# Editing an antibody Fv against a winged helix-turn-helix protein

Target, a winged helix-turn-helix domain-containing protein from Actinomycetes (possibly one domain of it): MRTKAPALFPVFRSGAVARILALLCLHPTEQYSLADISRLTDVPSGTVHREVSRLVGADILDETYVGRTRLVRMNRDHPAADPLTRLVEVVLGPATIIGEEFSQISGAVKVLIFGSWAARHHGEAGHQPHDVDVLVVGDVRRTEMYKAADRSQDRLGIDVNPTMRSLAEWEDGSDRLVSEIKARPWLDVTPALEET

Starting antibody Fv: VH: QVQLQQSGPELVRPGVSVKISCKGSGYTFTDFNMHWVKQSHAKSLEWIGVFYPEEGETNYNQKFKGRATMTVDKSSSTAYMELARLTSEDSAIYYCARNSFFFIFIFSMAYWGQGTSVTVSS VL: DIVLTQSPASLAVSLGQRATISCRASESDSRLIKKKFNWFQQKPGQPPKLLISAASNRESGVPARFIGSGSGTDFSLNIHPVEEDDTAMYFCQQSFSDSKTFGGGTKLEIK

This is the structural model for those sequences.
């Protein structure tokens, strides 16, 4: 029996491994240099080198070279690739998956996660969230919002509770829900990375 | 709930060292990286470095390499920064700061200690 | 090191008007610098407070009147409408390079 509070992501052997796998599993068609992995995951470069080499050695990651630059990506042919990606999606993926699914809605200008999920992932103590609360900001159709929530739930395996507000309601701050969201932890998950 | 509590003000003479503490509470200390930042009287902010508590590694701003030493005590959830060979130009407020939560593309210094004033006088 | 050139150094704005603070990064673009670009507010006697991460992502508790924008090497913080509580120093900051850097700061005052 242990007397200390567990680490935030106890199923991974380290936070560094969790962050590296989250990057690679959630972007399985992308390949990265070790320097970019270090920058994107906030993991020191020495640790990235060791952990990536271990994962390549286990055939979990593929490597290629462009000149002298080592590029790595998820080995999608590995038998553990799908189970590992599923685990990462459930534990670490809500921000990426919800951002992806909800930002495709015509008229959406901002997508954010709020409530207990956002609070936990800002470091607040408490029970594991049973669901993810999502606000989509924009002039969006209700049916498209619910479709995005359903696709997100299918991918995440947890409940996704969508709500919509206009940009004016979000900016004005007089709406009760918007006021409550802004007063507590929330995370803007609108995709910022450019696609290739 | 996340709190970073720093040690109190220091008044020291030139040429000596100072060691500042920063105790983290309300979170799992090793899950987050600890930065140190200097704020001079001109109000400018300078990044000193980062300590990676889980990995036990450091990265220093070149300006402070060789003079600053960052360490942690995991059992007390306390980070330390020692600055050696102080001059009057080291008189400043020194902050510890923890990165934001684990969002893989956004790791920003979201939580700050209250600051430790260091005065170097002759 | 990436040098952040912040302007203006001082800004006096009437209550209810717009304040605009600019920050330019010295390095040529990486598509990733925007993800590591931040804005901080510092009120007298307090530590810096993270306002904006990833160039445009408002942190929890930050009012909607704070709007960060930009891409490439050019970034800005807009405050509209300016309120009494906004009297502070403002800093841009980048964490893309191994050596993190801050802009020189902008003092915002209400006229």
């Amino acid at each position: 029996m242990r007397t200390k509070a567990p680490a935030l992501f106890p199923v991974f052997r380290s936070g560094a491994v969790a962050r590296i796998l989250a990057l690679l599993c959630l972007h399985p068609t992308e390949q990265y240099s070790l320097a970019d992995i270090s920058r994107l995951t906030d993991v020191p470069s020495g640790t990235v080198h060791r952990e990536v080499s271990r994962l390549v050695g286990a055939d979990i990651l593929d490597e290629t070279y462009v000149g002298r630059t080592r590029l790595v990506r998820m080995n999608r042919d590995h038998p553990a690739a799908d189970p590992l990606t599923r685990l990462v999606e459930v534990v670490l993926g809500p921000a990426t998956i919800i951002g992806e699914e909800f930002s495709q809605i015509s008229g959406a200008v901002k997508v954010l996660i709020f409530g207990s999920w956002a609070a936990r992932h800002h470091g607040e103590a408490g029970h594991q969230p049973h669901d993810v609360d999502v606000l989509v900001v924009g002039d969006v159709r209700r049916t498209e919002m619910y479709k995005a929530a359903d696709r997100s739930q299918d991918r995440l395996g947890i409940d996704v509770n969508p709500t919509m507000r206009s940009l004016a309601e979000w900016e004005d701050g007089s709406d009760r829900l918007v006021s409550e969201i802004k007063a507590r932890p929330w995370l803007d998950v609108t995709p910022a990375l450019e696609e290739t | 709930q996340v709190q970073l509590q720093q040690s109190g003000p220091e008044l020291v003479r030139p040429g000596v060292s100072v060691k500042i503490s920063c105790k983290g509470s309300g979170y799992t200390f090793t899950d987050f990286n600890m930065h140190w930042v200097k704020q001079s009287h001109a109000k400018s902010l300078e990044w000193i470095g980062v300590f990676y508590p889980e990995e036990g590694e450091t990265n220093y701003n070149q300006k402070f390499k060789g003079r600053a030493t960052m360490t942690v005590d995991k059992s007390s959830s306390t980070a330390y920064m020692e600055l050696a060979r102080l001059t009057s130009e080291d008189s400043a407020i020194y902050y510890c700061a923890r990165n934001s939560f684990f969002f893989i593309f956004i790791f920003s210094m979201a939580y700050w200690g209250q600051g430790t004033s260091v005065t170097v006088s002759s | 090191d990436i040098v952040l050139t912040q302007s203006p150094a001082s800004l006096a704005v009437s209550l209810g008007q717009r304040a605009t603070i600019s920050c330019r990064a010295s390095e040529s673009d990486s598509r990733l610098i925007k993800k590591k670009f931040n804005w901080f507010q510092q009120k007298p006697g307090q530590p810096p407070k993270l306002l904006i991460s990833a160039a445009s992502n408002r942190e929890s508790g930050v009012p909607a009147r704070f709007i960060g924008s930009g891409s490439g090497t050019d970034f800005s913080l807009n405050i509209h409408p300016v309120e009494e509580d906004d009297t502070a120093m403002y800093f841009c900051q980048q964490s893309f390079s191994d050596s993190k850097t801050f802009g020189g700061g902008t003092k915002l005052e209400i006229k």

Residues are numbered sequentially along each chain, with no antibody numbering scheme. All structures and binding outcomes here are computed predictions, and none has been measured.

In the starting model, heavy-chain CDR-H1 and CDR-H2 face the target's D42 and P44 and the nearby R19, T47 and R50. The greasy CDR-H3 reaches target A22, L23 and L40 as well as H121 and H122. The light chain meets target D36 to L40 and a loop near the C-terminus. Each mutant is compared with the reference, the best design so far, which at first is the starting Fv.

## Heavy-chain CDR-H3

The first edit is heavy-chain F101Y, at a ring that lies against target H121 and H122. Predicted binding is essentially unchanged, and the reference stays. Y101 hydrogen-bonds to H122 and rests on H122 and L187, while heavy-chain F105 trades target H27 for A22 and T41. The new bond may only repay the contact lost with H121 and the cost of taking a hydroxyl out of water.

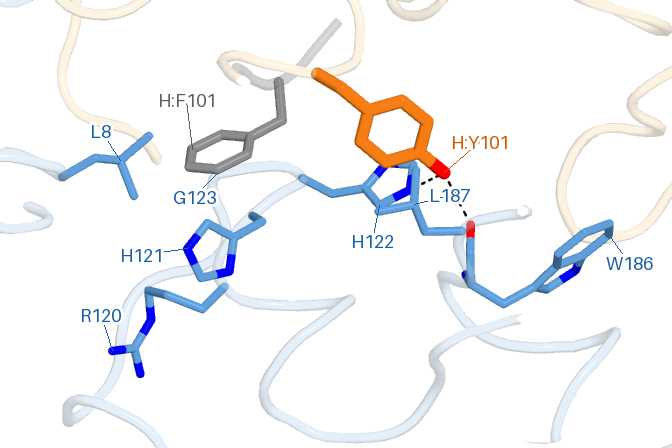
Heavy-chain F101Y near target H121, H122 and L187, with the old side chain gray, the new one orange and target residues blue. The close-ups each come from a single predicted structure, whose polar contacts are dashed; the text goes by what most predictions agree on, which may be fewer bonds.

Heavy-chain F107V shrinks a side chain that touches target R19, T41 and D42. The predicted effect is neutral, so the edit is dropped. V107 makes no lasting contact and the pose shifts: heavy-chain I106 takes over T41 and D42, and light-chain D98 forms a salt bridge with target R39. Heavy-chain F101 leaves the target histidines and F105 leaves L23, so gains and losses appear to cancel.

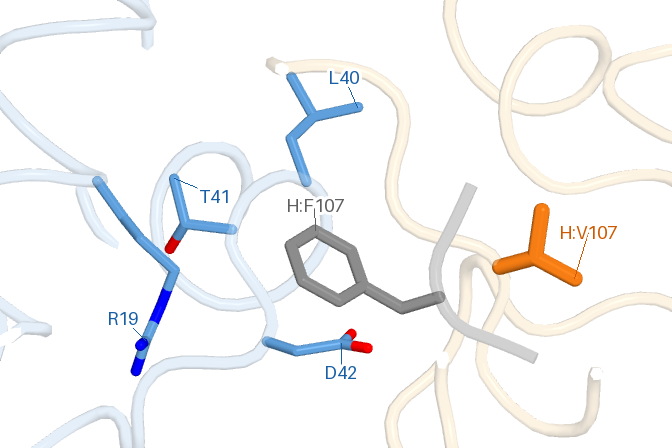
Heavy-chain F107V with target R19, L40, T41 and D42.

## Around target D42 and P44, and the flanking contacts

Heavy-chain Y52F removes the hydroxyl from a CDR-H2 ring that sits on target P44. The modelled interaction holds about level, and the reference keeps tyrosine. F52 still covers P44, and heavy-chain F103 picks up target W117. Aromatic faces stack well on proline, and the hydroxyl seems dispensable here.

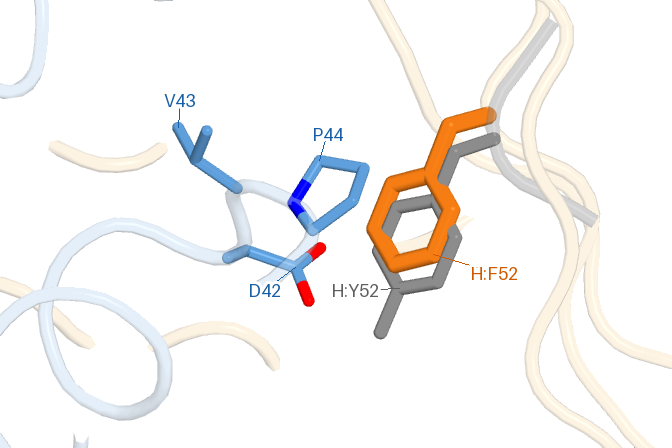
Heavy-chain Y52F beside target D42, V43 and P44.

The next mutant combines heavy-chain Y52Q + light-chain S60Q. Besides the ring on P44, it replaces a serine that hydrogen-bonds to the backbone of target R184 and touches P185 and W186. The pair is predicted to impair binding and is discarded. No reliable bound arrangement emerges. Losing the ring or crowding the serine's site could each be responsible.

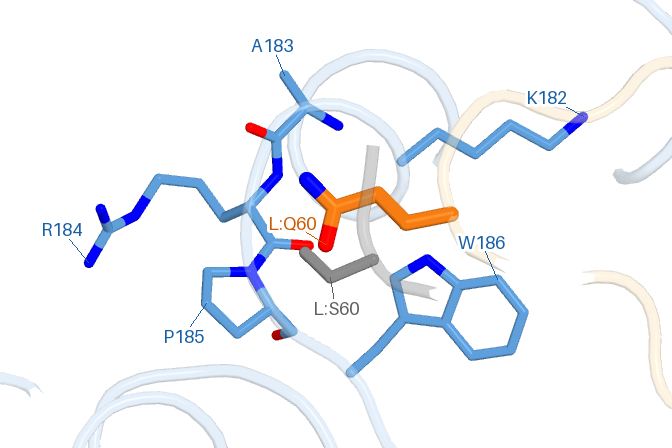
Light-chain S60Q next to target R184, P185 and W186.

In heavy-chain G26R + Y52N, a CDR-H1 glycine that only grazes target G123 becomes arginine, and the ring on P44 becomes a short amide. The modelled interaction gets much weaker, and neither edit is kept. The Fv cannot be placed with confidence. Asparagine offers proline little nonpolar surface, but replacing a flexible glycine may also strain CDR-H1, so the blame cannot be divided.

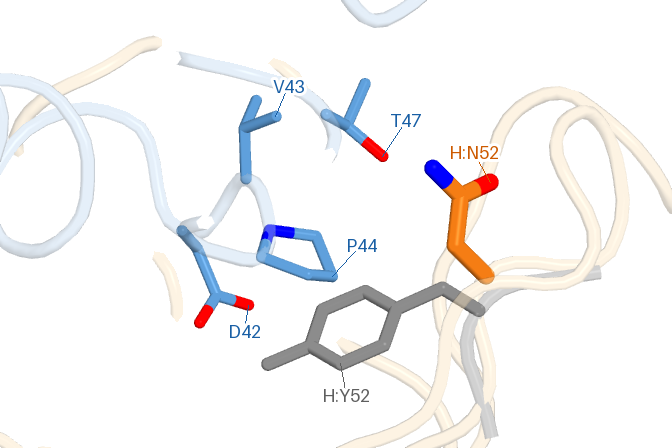
Heavy-chain Y52N with target D42, V43, P44 and T47.

Heavy-chain Y111F + light-chain K35R alters a tyrosine hydrogen-bonded to target H122 and a lysine lying against target L193. Predicted binding hardly moves, and the reference stands. F111 leans on H122 without the hydrogen bond, and R35 just brushes target L40. Neither original contact looks essential, although opposing effects could be hidden in the pair.

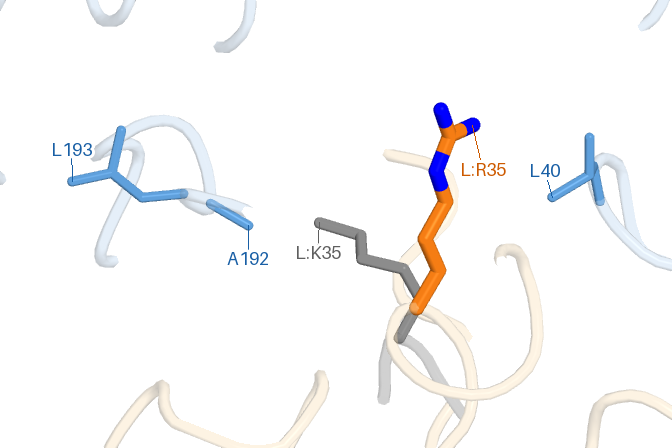
Light-chain K35R near target L40, A192 and L193.

Heavy-chain N33Y replaces a CDR-H1 asparagine that hydrogen-bonds to both the side chain and the backbone of target D42. The predicted effect is negative, and N33 stays. The model gives no trustworthy pose from which to read contacts. A compact amide can donate and accept hydrogen bonds at close range, and tyrosine is probably too long to reproduce that fit.

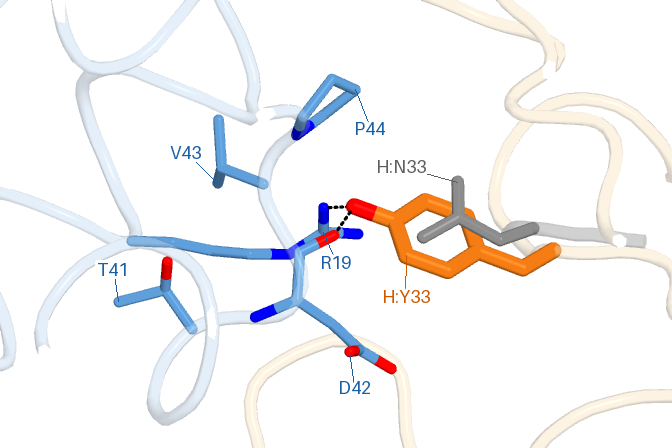
Heavy-chain N33Y facing target T41, D42, V43 and P44.

Heavy-chain Y52I, made alone, puts a branched aliphatic group in place of the ring on target P44. It is predicted to impair binding severely and is set aside. The complex has no dependable pose. Since phenylalanine is tolerated, hydrophobicity alone seems insufficient, and the flat shape and reach of a ring probably matter.

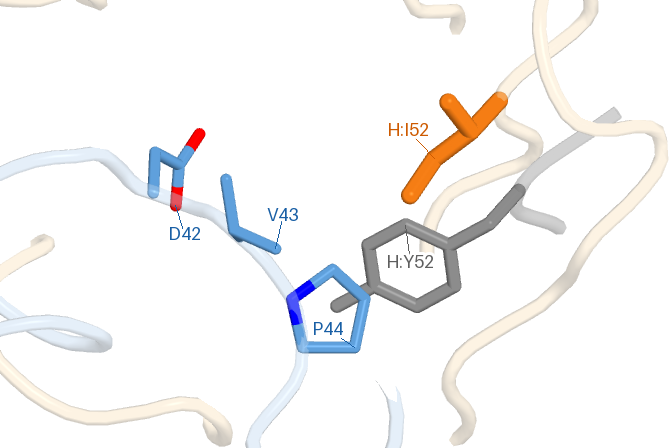
Heavy-chain Y52I beside target D42, V43 and P44.

## The CDR-L2 and CDR-H2 edges

Light-chain N57G strips the side chain from a CDR-L2 residue in only faint contact with target D188. The modelled interaction is about as strong as before, and the reference is retained. G57 has no persistent target contact, while heavy-chain F105 adds target A22. The asparagine evidently contributes little.

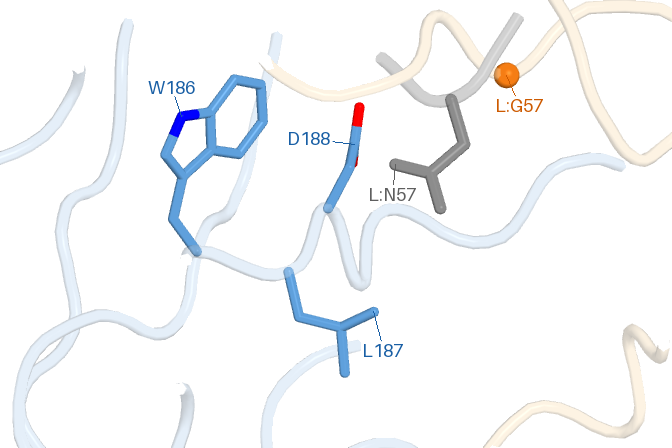
Light-chain N57G near target W186, L187 and D188.

Heavy-chain E54P changes a glutamate that hydrogen-bonds to the backbone of target G15. The modelled interaction gets weaker, so glutamate stays. P54 merely skims G15, and new contacts elsewhere, including heavy-chain Y52 with target D42 and E55 with target A16, do not compensate. Proline has no polar side chain or backbone NH to offer, and it may also distort the loop.

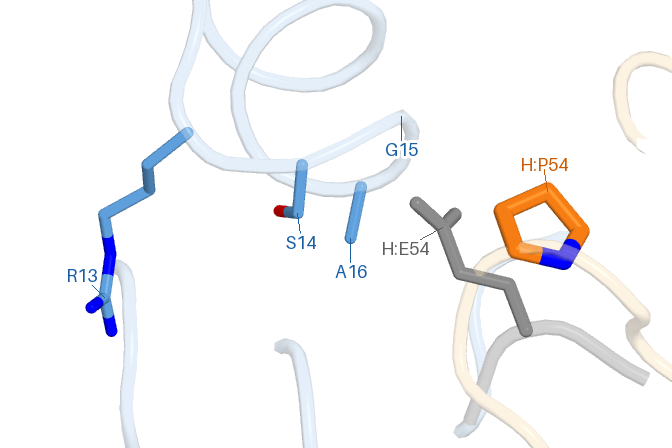
Heavy-chain E54P against target R13, S14, G15 and A16.

Heavy-chain E57Y replaces a glutamate that touches target P44, hydrogen-bonds to T47 and forms a salt bridge with R50. This edit is predicted to impair binding and is not carried forward. The Fv's position on the target becomes uncertain. The likely cost is the carboxylate, which suits both the threonine hydroxyl and the arginine's charge in a way a neutral ring cannot.

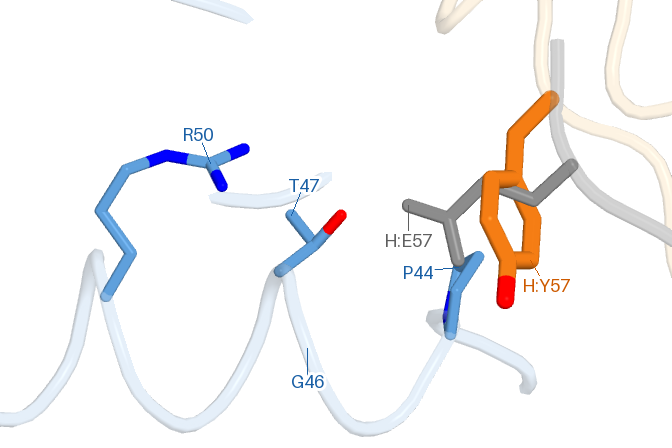
Heavy-chain E57Y with target P44, G46, T47 and R50.

## CDR-H3 and the light-chain loops

Heavy-chain I104L + light-chain K36H edits an isoleucine resting on target A22 and L23 and a lysine hydrogen-bonded to the backbone of target R39. The predicted effect is positive, and this mutant becomes the reference. The pose shifts, leaving L104 in light contact with target T96 and H36 against target L40. Heavy-chain F105 gains target A22, while F107 loses R19. Leucine's different branching may let CDR-H3 reseat, and histidine may reduce positive charge near R39. Neither edit is tested alone, so the credit belongs to the pair.

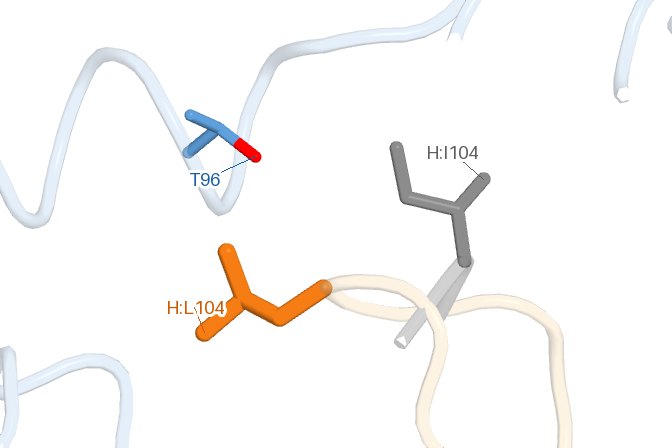
Heavy-chain I104L near target T96, with the old binder laid onto the new pose.

Light-chain N57R lengthens a residue that has no stable target contact in the current reference. It is predicted to improve binding and joins the reference. R57 lies against target D188 and hydrogen-bonds to its backbone, and heavy-chain E54 gains target S14. Arginine probably spans a gap that asparagine and glycine leave open, bringing hydrogen-bond donors and a positive charge to an acidic spot.

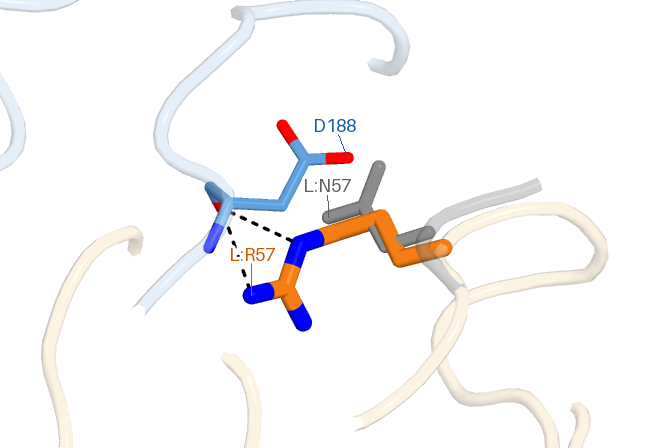
Light-chain N57R with target D188.

Heavy-chain F103Y adds a hydroxyl to a ring nestled against target A95, L187 and V189. The modelled interaction gets stronger, and the edit is carried forward. Y103 touches the same residues and shows no new hydrogen bond to the target, so the contacts do not explain the gain.

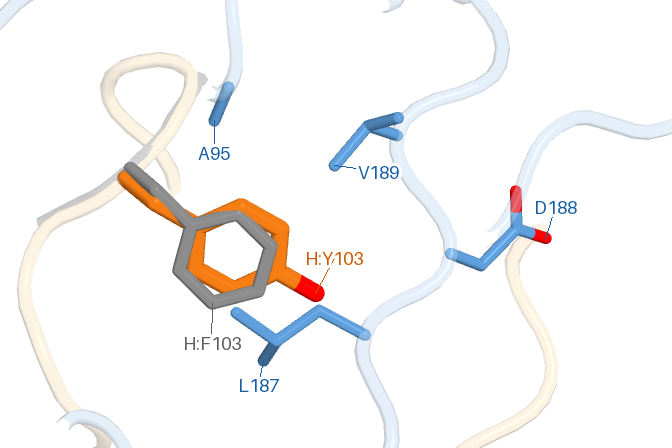
Heavy-chain F103Y among target A95, L187, D188 and V189.

## CDR-H2 at target P44

Heavy-chain Y52V puts a small branched side chain where the reference's ring covers target P44. The predicted effect is strongly negative, and tyrosine stays. V52 still touches P44, but heavy-chain E55 loses target P44 and T47, and light-chain H36 loses target R39. Heavy-chain Y27 and D31 pick up target G123 and L8, respectively. As with isoleucine, a nonpolar group is not enough, which suggests that the ring also helps position the surrounding loop.

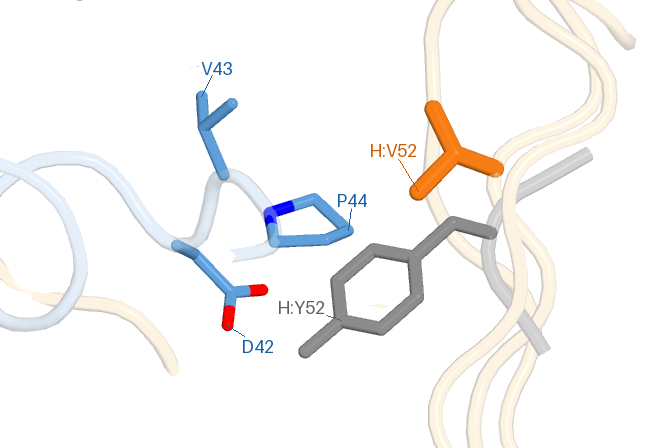
Heavy-chain Y52V beside target D42, V43 and P44.

## The final design and what the target asks for

The best design carries heavy-chain F103Y + I104L and light-chain K36H + N57R. It is predicted to bind far better than the starting Fv, with moderate confidence in the modelled interface.

Final sequence: VH: QVQLQQSGPELVRPGVSVKISCKGSGYTFTDFNMHWVKQSHAKSLEWIGVFYPEEGETNYNQKFKGRATMTVDKSSSTAYMELARLTSEDSAIYYCARNSFFYLFIFSMAYWGQGTSVTVSS VL: DIVLTQSPASLAVSLGQRATISCRASESDSRLIKKHFNWFQQKPGQPPKLLISAASRRESGVPARFIGSGSGTDFSLNIHPVEEDDTAMYFCQQSFSDSKTFGGGTKLEIK

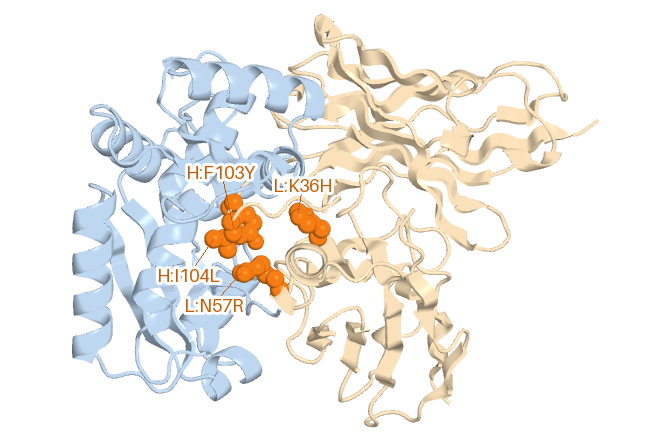
The whole final complex, with the target pale blue, the binder pale orange and the side chains that differ from the start as orange spheres.

Around target D42 and P44, the predictions favor a precise fit: an aromatic ring at heavy-chain 52 over the proline, and a compact amide at heavy-chain 33 bonded to the aspartate. They also favor glutamate at heavy-chain 57 for target T47 and R50, and at heavy-chain 54 for the backbone at G15 and A16.

The target's nonpolar surfaces take large CDR-H3 side chains. In the final model, heavy-chain Y103 covers target A95, L187 and V189, L104 meets T96 and V189, and the unedited F105 fills the patch around A22, L23 and L26. Leucine at 104 is supported only together with light-chain H36, which ends up against target R39. Target D188 favors a long, positive partner, and light-chain R57 forms a salt bridge with it in the final model while bonding to the backbone of D188 and T190.

The predictions argue against branched aliphatic residues at heavy-chain 52, and probably amides there too, although those appear only in double mutants. They also disfavor tyrosine at heavy-chain 33 or 57 and proline at heavy-chain 54. Heavy-chain 101, 107 and 111 and light-chain 35 tolerate the edits tried in the starting design, with no predicted gain.